# An antibody Fv against a Micavibrio Fe-S metabolism protein

The target was an Fe-S metabolism associated domain protein from Micavibrio aeruginosavorus. Its site combined helices and loops, with aromatic and aliphatic side chains among charged and polar ones.

Target sequence: MSETTLDDLIGSFSLFDDWEDKYRYIIDLGRRVPVMDPALKVDEHFVKGCTSKVWMIAGWRDGRFHFEADSDAQIIRGLIYILMLAYEGKDRAGVESVDIQQIFSDLELDQHLSPNRRNGFFAMVEKIMALARLGDA

Starting Fv: VH: QVQLQQSAAELARPGASVKMSCKASGYTFEIYFMHWIKQRPGQGLEWIGYIFSYYDDIEYNQKFRDKTTLTADKSSSTAYMQLSSLTSEDSAVYYCARAAFLSGDIDYWGQGTLVTVSA VL: QAVVTQESALTTSPGETVTLTCRSSTGAIGDGHDANWVQEKPDHLFTGLIGGTSNRNPGVPARFSGSLIGDKAALTITGAQTEDEAIYFCALTSDNRAVFGGGTKLTVL

All structures and binding outcomes here were computed, and none was measured. Numbering is sequential along each chain. Binder residues are marked heavy or light, and unmarked residues belong to the target. Each variant was made from, and compared with, the best design so far, called the baseline.

## Heavy L102F/S103R

Two CDR-H3 side chains were enlarged. Heavy Leu102 had nestled among Trp19, Tyr23, Ile75, His112 and Leu113, while heavy Ser103 grazed His112, Ser114 and Arg117. The variant was predicted to be a looser binder than the starting Fv. No reliable pose emerged, so crowding and repulsion from Arg117 remained conjectures.

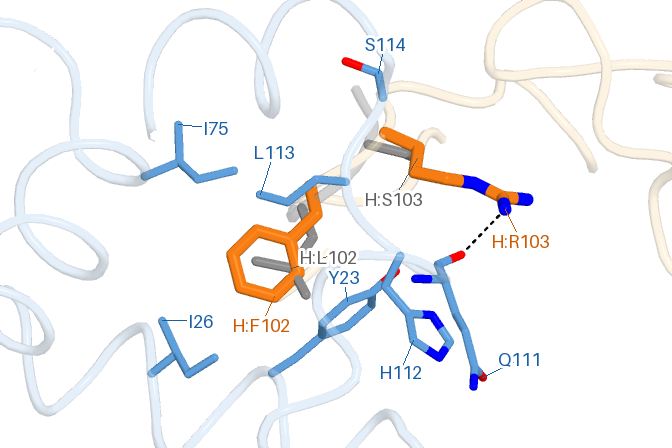
Heavy L102F/S103R near Tyr23, Ile75 and His112, with old side chains gray, new ones orange and target residues blue. Dashes in these pictures mark polar contacts in a single prediction; the description keeps to bonds found in a majority of the models.

## Heavy L102I/G104H

Isoleucine replaced heavy Leu102 in the same hydrophobic pocket, and histidine replaced heavy Gly104, which had skimmed Arg117. Binding was expected to be far poorer. The complex could not be modelled with confidence, leaving the cause open.

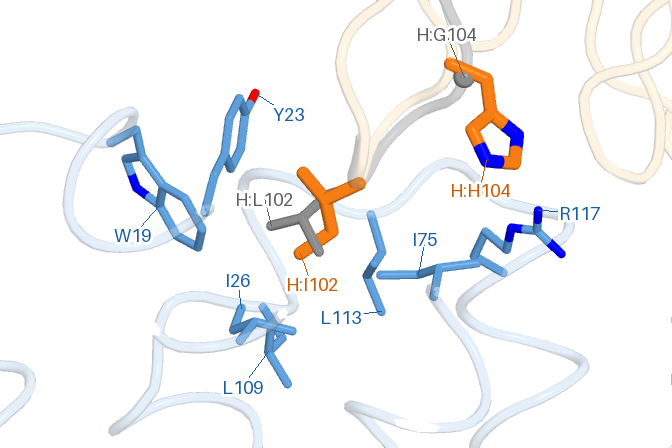
Heavy L102I/G104H with Trp19, Tyr23, Leu113 and Arg117.

## Heavy Y32N and light G32N

Asparagine replaced heavy Tyr32, which had lain against Glu20 and Tyr23 and hydrogen-bonded to the former, and light Gly32, whose backbone bonded to Asn116. The predicted hold loosened greatly. Lost aromatic packing was a plausible cause, but there was no dependable pose to confirm it.

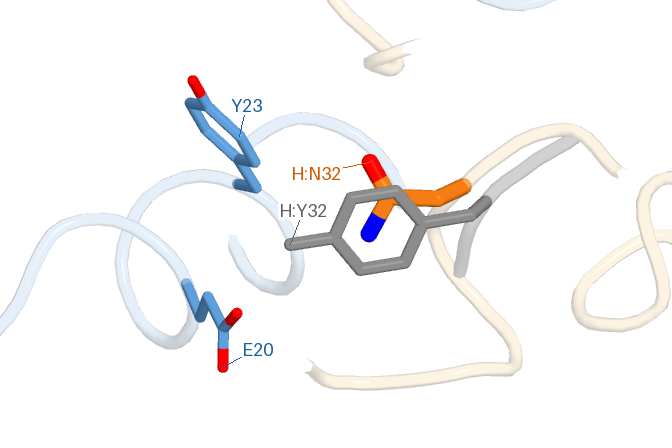
Heavy Y32N with Glu20 and Tyr23.

## Heavy E30D/A100D/G104E

Heavy Glu30, salt-bridged to Arg24, was shortened. Acids also replaced heavy Ala100 and heavy Gly104, both at the fringe of Arg117, the alanine also near Tyr23. The result was a tighter predicted binder and became the baseline.

Heavy Asp30 kept the salt bridge, heavy Asp100 hydrogen-bonded to Tyr23, and heavy Glu104 bonded to Ser114 while pairing with Arg117. Heavy Leu102 gained a main-chain bond to Ser114. Giving these polar target groups new partners probably helped, although no mutation was isolated.

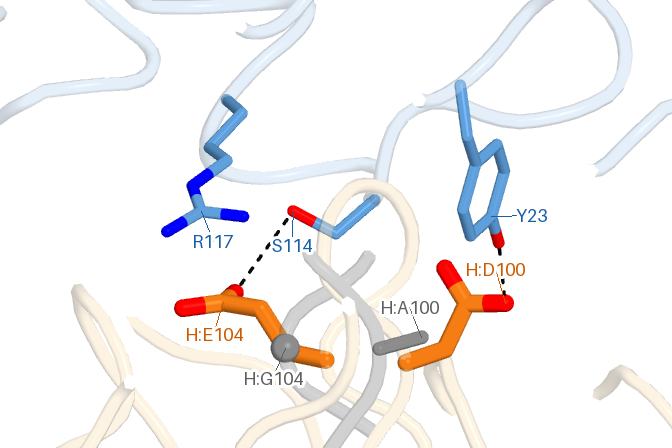
Heavy A100D/G104E with Tyr23, Ser114 and Arg117.

## Heavy Y55D and light G52N

Aspartate replaced heavy Tyr55, which had covered Ile27, Arg31 and Gln74 and bonded to the Ile27 backbone. Light Gly52, just reaching Pro115, became asparagine. Binding was likely to be poorer, according to the prediction. Heavy Asp55 retained only Gln74, and light Asn52 made glancing contacts. A short acid apparently could not replace the ring's broad surface, even near an arginine.

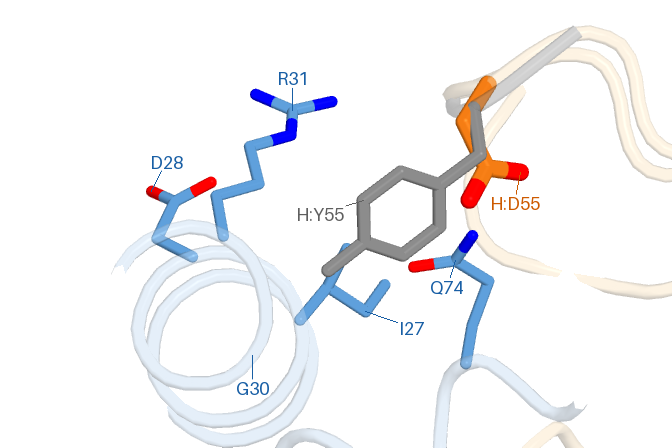
Heavy Y55D with Ile27, Arg31 and Gln74.

## Heavy D30T/Y32F

These mutations removed the charge of heavy Asp30, the partner of Arg24, and the hydroxyl of heavy Tyr32, which rested on Tyr23. The modelled hold loosened. Heavy Phe32 packed against Glu20 and Tyr23, but heavy Thr30 found no lasting partner, making the lost salt bridge the likelier cause.

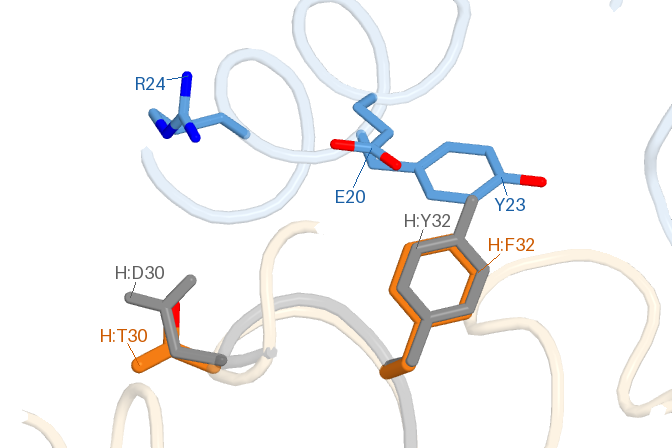
Heavy D30T/Y32F with Glu20, Tyr23 and Arg24.

## Heavy T28S and light T53N

Heavy Thr28, hydrogen-bonded to Glu20, became serine, and light Thr53, which had no stable contact, became asparagine. This variant was computed to bind more tightly and was carried forward. Heavy Ser28 bonded to Glu20 through both backbone and side chain and also reached Arg24, whereas light Asn53 only brushed Pro115. Losing a methyl group may have let the hydroxyl serve both charged residues, though new contacts between light Asp95 and Thr51 could also have contributed.

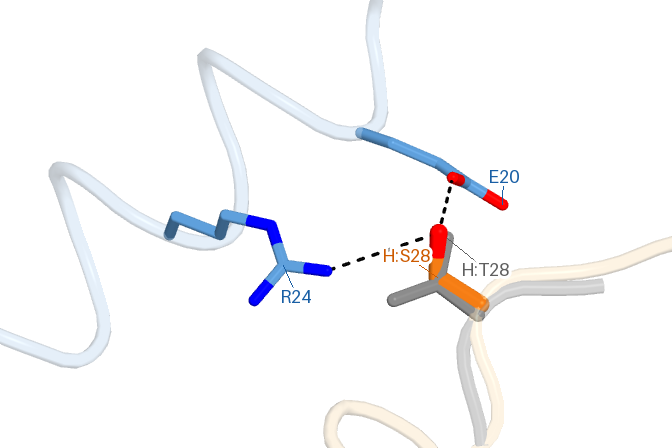
Heavy T28S with Glu20 and Arg24.

## Heavy L102I and light S94T

Heavy Leu102, whose pocket now included Ile26, became isoleucine, and light Ser94, at the edge of Thr51 and Asn116, became threonine. Poorer binding was predicted. Light Thr94 packed against Thr51, but heavy Ile102 lost Trp19, Ile26 and the backbone bond to Arg117. Branching nearer the main chain probably filled the pocket less well.

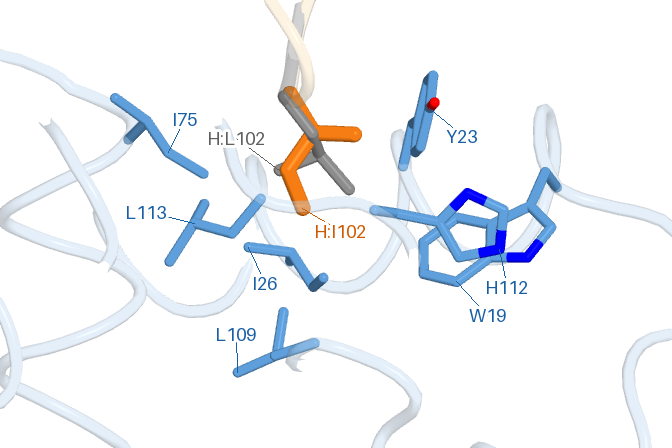
Heavy L102I with Trp19, Tyr23, Ile26 and Ile75.

## Heavy E104T and light G52Y

Threonine replaced heavy Glu104, the partner of Ser114 and Arg117, and tyrosine replaced light Gly52 beside Pro115. The computed hold weakened sharply. Light Tyr52 lay on Ser114 and Pro115 and bonded to the Ser114 backbone, yet heavy Thr104 scarcely reached Arg117. Threonine seemed too short, although the added ring may also have disturbed the fit.

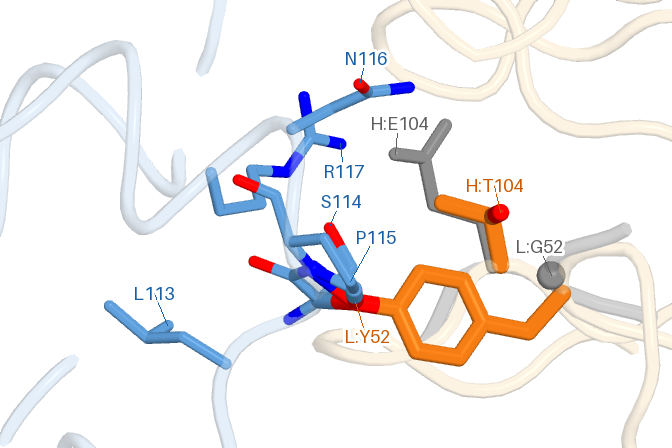
Light G52Y and heavy E104T with Ser114, Pro115 and Arg117, the old binder superimposed on the new pose.

## Heavy S28N/I31Q/E104D

These mutations altered heavy Ser28, bonded to Glu20 and Arg24; heavy Ile31, lying across Glu20, Tyr23, Arg24 and Ile27; and heavy Glu104, engaging Ser114 and Arg117. The variant was a far looser predicted binder. Heavy Asn28 lost the hydrogen bonds, heavy Gln31 kept only Arg24 and Ile27, and heavy Asp104 merely grazed Arg117. Charge without reach appeared insufficient, though any of these losses could have mattered.

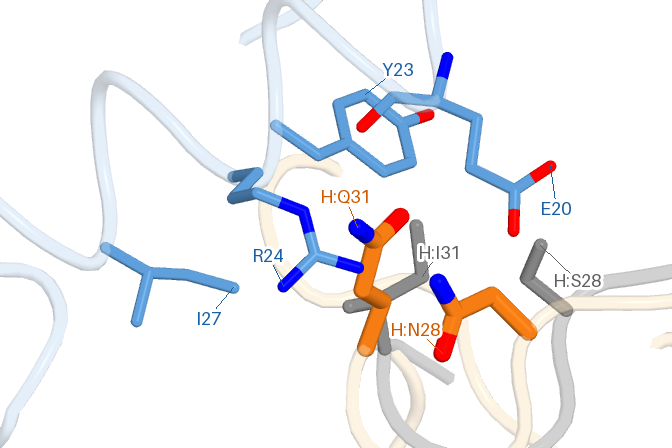
Heavy S28N/I31Q with Glu20, Tyr23, Arg24 and Ile27.

## Heavy F33L/E104Q

Heavy Phe33, without a persistent contact, became leucine, and heavy Glu104, paired with Arg117, became its neutral amide. Binding was expected to be comparable, and the baseline was kept. Heavy Gln104 lacked the salt bridge but still bonded to Ser114 and lay against Arg117. Length and hydrogen bonding therefore seemed more important here than charge.

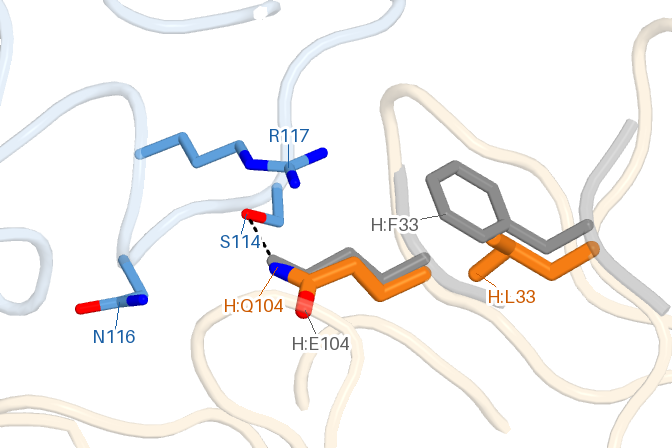
Heavy F33L/E104Q with Ser114, Asn116 and Arg117.

## Heavy S103T and light D34N

Threonine replaced heavy Ser103, which shared a main-chain bond with His112. Asparagine replaced light Asp34, which contacted Pro115 and bonded to the Asn116 backbone. The predicted hold slackened greatly. Light Asn34 bonded to Ser114 and Asn116, but heavy Thr103 lost the His112 bond, light Asp95 released Thr51, and light Asn96 lost its bond to Arg117. Small changes had apparently unsettled a wider polar network.

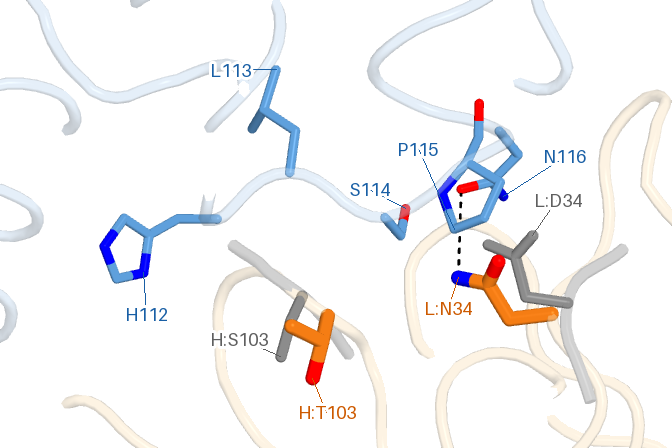
Heavy S103T and light D34N with His112, Ser114, Pro115 and Asn116.

## Heavy Y27Q/Y32W and light N53L

Tryptophan replaced heavy Tyr32 on Tyr23. Heavy Tyr27 and light Asn53, in faint contact with Glu20 and Pro115 respectively, became glutamine and leucine. The resulting Fv was modelled as a much looser binder. None of the new residues held a steady contact, and the pose shifted. The larger indole may not have fitted, although the other mutations could also have displaced the loops.

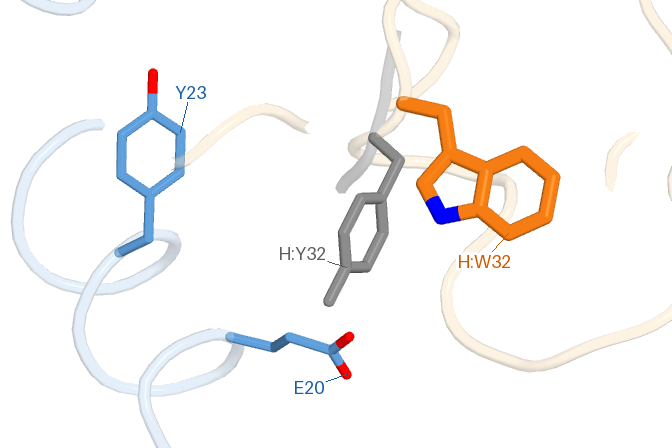
Heavy Y32W with Glu20 and Tyr23.

## Heavy D57E/F101G

Heavy Asp57, which had no regular partner, was lengthened. Heavy Phe101, resting on Ile27 and Ile75 with its backbone bonded to Arg117, lost its side chain. Binding was predicted to be better, and this variant became the baseline.

Heavy Glu57 packed against Gln74 and bonded to its backbone, while the backbone of heavy Gly101 bonded to both Tyr23 and Arg117. The longer acid supplied reach, and glycine may have let CDR-H3 settle closer, but their contributions were not separated.

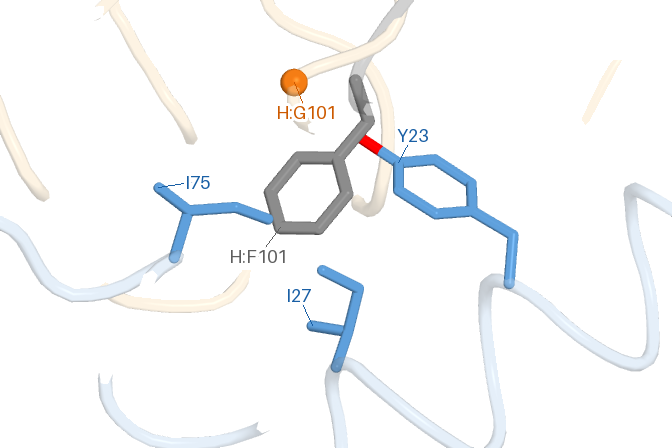
Heavy F101G with Tyr23, Ile27 and Ile75.

## Heavy E57D/D100F

Heavy Glu57, the partner of Gln74, reverted to aspartate. Phenylalanine replaced heavy Asp100, which now bonded to Trp19 and lay against Tyr23. The computed hold loosened. Heavy Asp57 still touched Gln74, and heavy Phe100 met both target rings, but each position lost its hydrogen bond. Packing alone seemed a poor substitute.

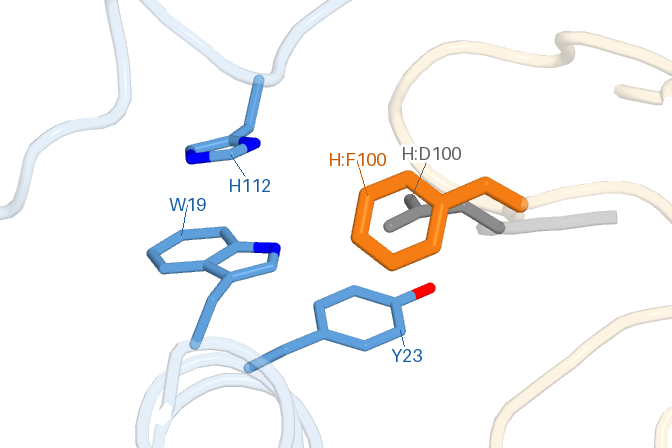
Heavy D100F with Trp19, Tyr23 and His112.

## Heavy I31K/F33Y

Lysine replaced heavy Ile31 on Tyr23 and Arg24, and a hydroxyl was added to heavy Phe33, which by now contacted Ile75. The variant was predicted to bind far more loosely. Heavy Lys31 reached Glu20 but left Tyr23 and brought its positive charge close to Arg24, while heavy Tyr33 lost Ile75. Repulsion and lost hydrophobic packing probably combined.

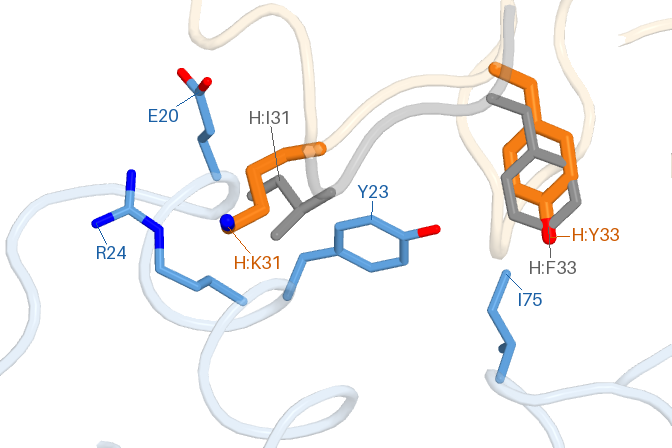
Heavy I31K/F33Y with Glu20, Tyr23, Arg24 and Ile75.

## Heavy L102N and light N96D

Asparagine replaced heavy Leu102 among Trp19, Tyr23, Ile26, Ile75, Leu79 and Leu113, and aspartate replaced light Asn96, which bonded to Arg117. Binding was expected to be poorer. The pose shifted, and heavy Asn102 hydrogen-bonded to His112, Ser114 and Arg117 but gave up Tyr23, Ile26 and Leu79. Light Asp96 hardly met Arg117 despite its complementary charge. The added polar bonds apparently did not repay these losses.

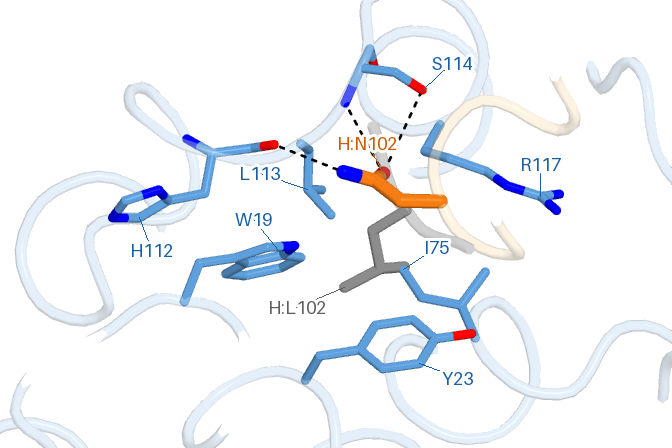
Heavy L102N with Trp19, Ile75, His112 and Ser114.

## The final design and the target's preferences

The best design was the baseline established by heavy D57E/F101G. It carried heavy T28S/E30D/D57E/A100D/F101G/G104E and light T53N, and was predicted to bind far better than the starting Fv, with a confidently modelled interface.

Final Fv: VH: QVQLQQSAAELARPGASVKMSCKASGYSFDIYFMHWIKQRPGQGLEWIGYIFSYYDEIEYNQKFRDKTTLTADKSSSTAYMQLSSLTSEDSAVYYCARADGLSEDIDYWGQGTLVTVSA VL: QAVVTQESALTTSPGETVTLTCRSSTGAIGDGHDANWVQEKPDHLFTGLIGGNSNRNPGVPARFSGSLIGDKAALTITGAQTEDEAIYFCALTSDNRAVFGGGTKLTVL

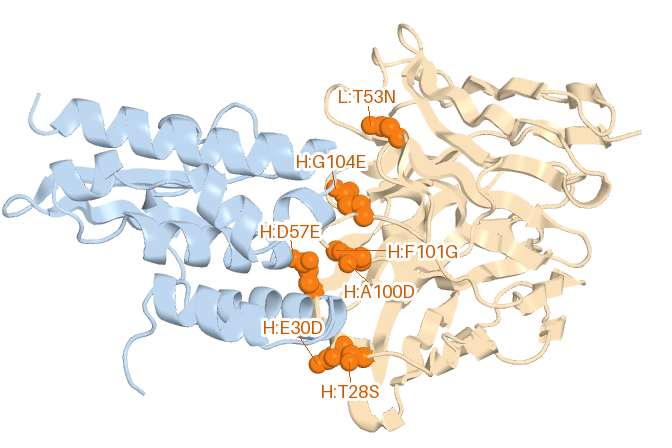
The final complex, with the target pale blue, the binder pale orange and side chains that differ from the start as orange spheres.

The predictions favored a CDR-H3 that placed heavy Leu102 in the hydrophobic pocket around Trp19, Tyr23 and Ile75 and surrounded it with hydrogen bonds. These came from heavy Asp100, the backbones of heavy Gly101 and heavy Ser103, and a side chain at heavy position 104 long enough to reach Ser114, either glutamate or glutamine.

Along the target helix from Glu20 to Arg31, they favored a small hydroxyl at heavy position 28, an acid facing Arg24 at heavy position 30, and packing by heavy Ile31, heavy Tyr32 and heavy Tyr55, with the unvaried heavy Phe52 and heavy Tyr54 alongside. Heavy Glu57 reached Gln74, while light Asp34, light Asp95 and light Asn96 gave Asn116, Thr51 and Arg117 polar partners.

They disfavored aromatic, beta-branched or polar replacements for heavy Leu102, short side chains at heavy position 104, positive charge beside Arg24, and exchanging established hydrogen bonds for packing alone. Because every variant combined mutations, each single-position preference remained an inference.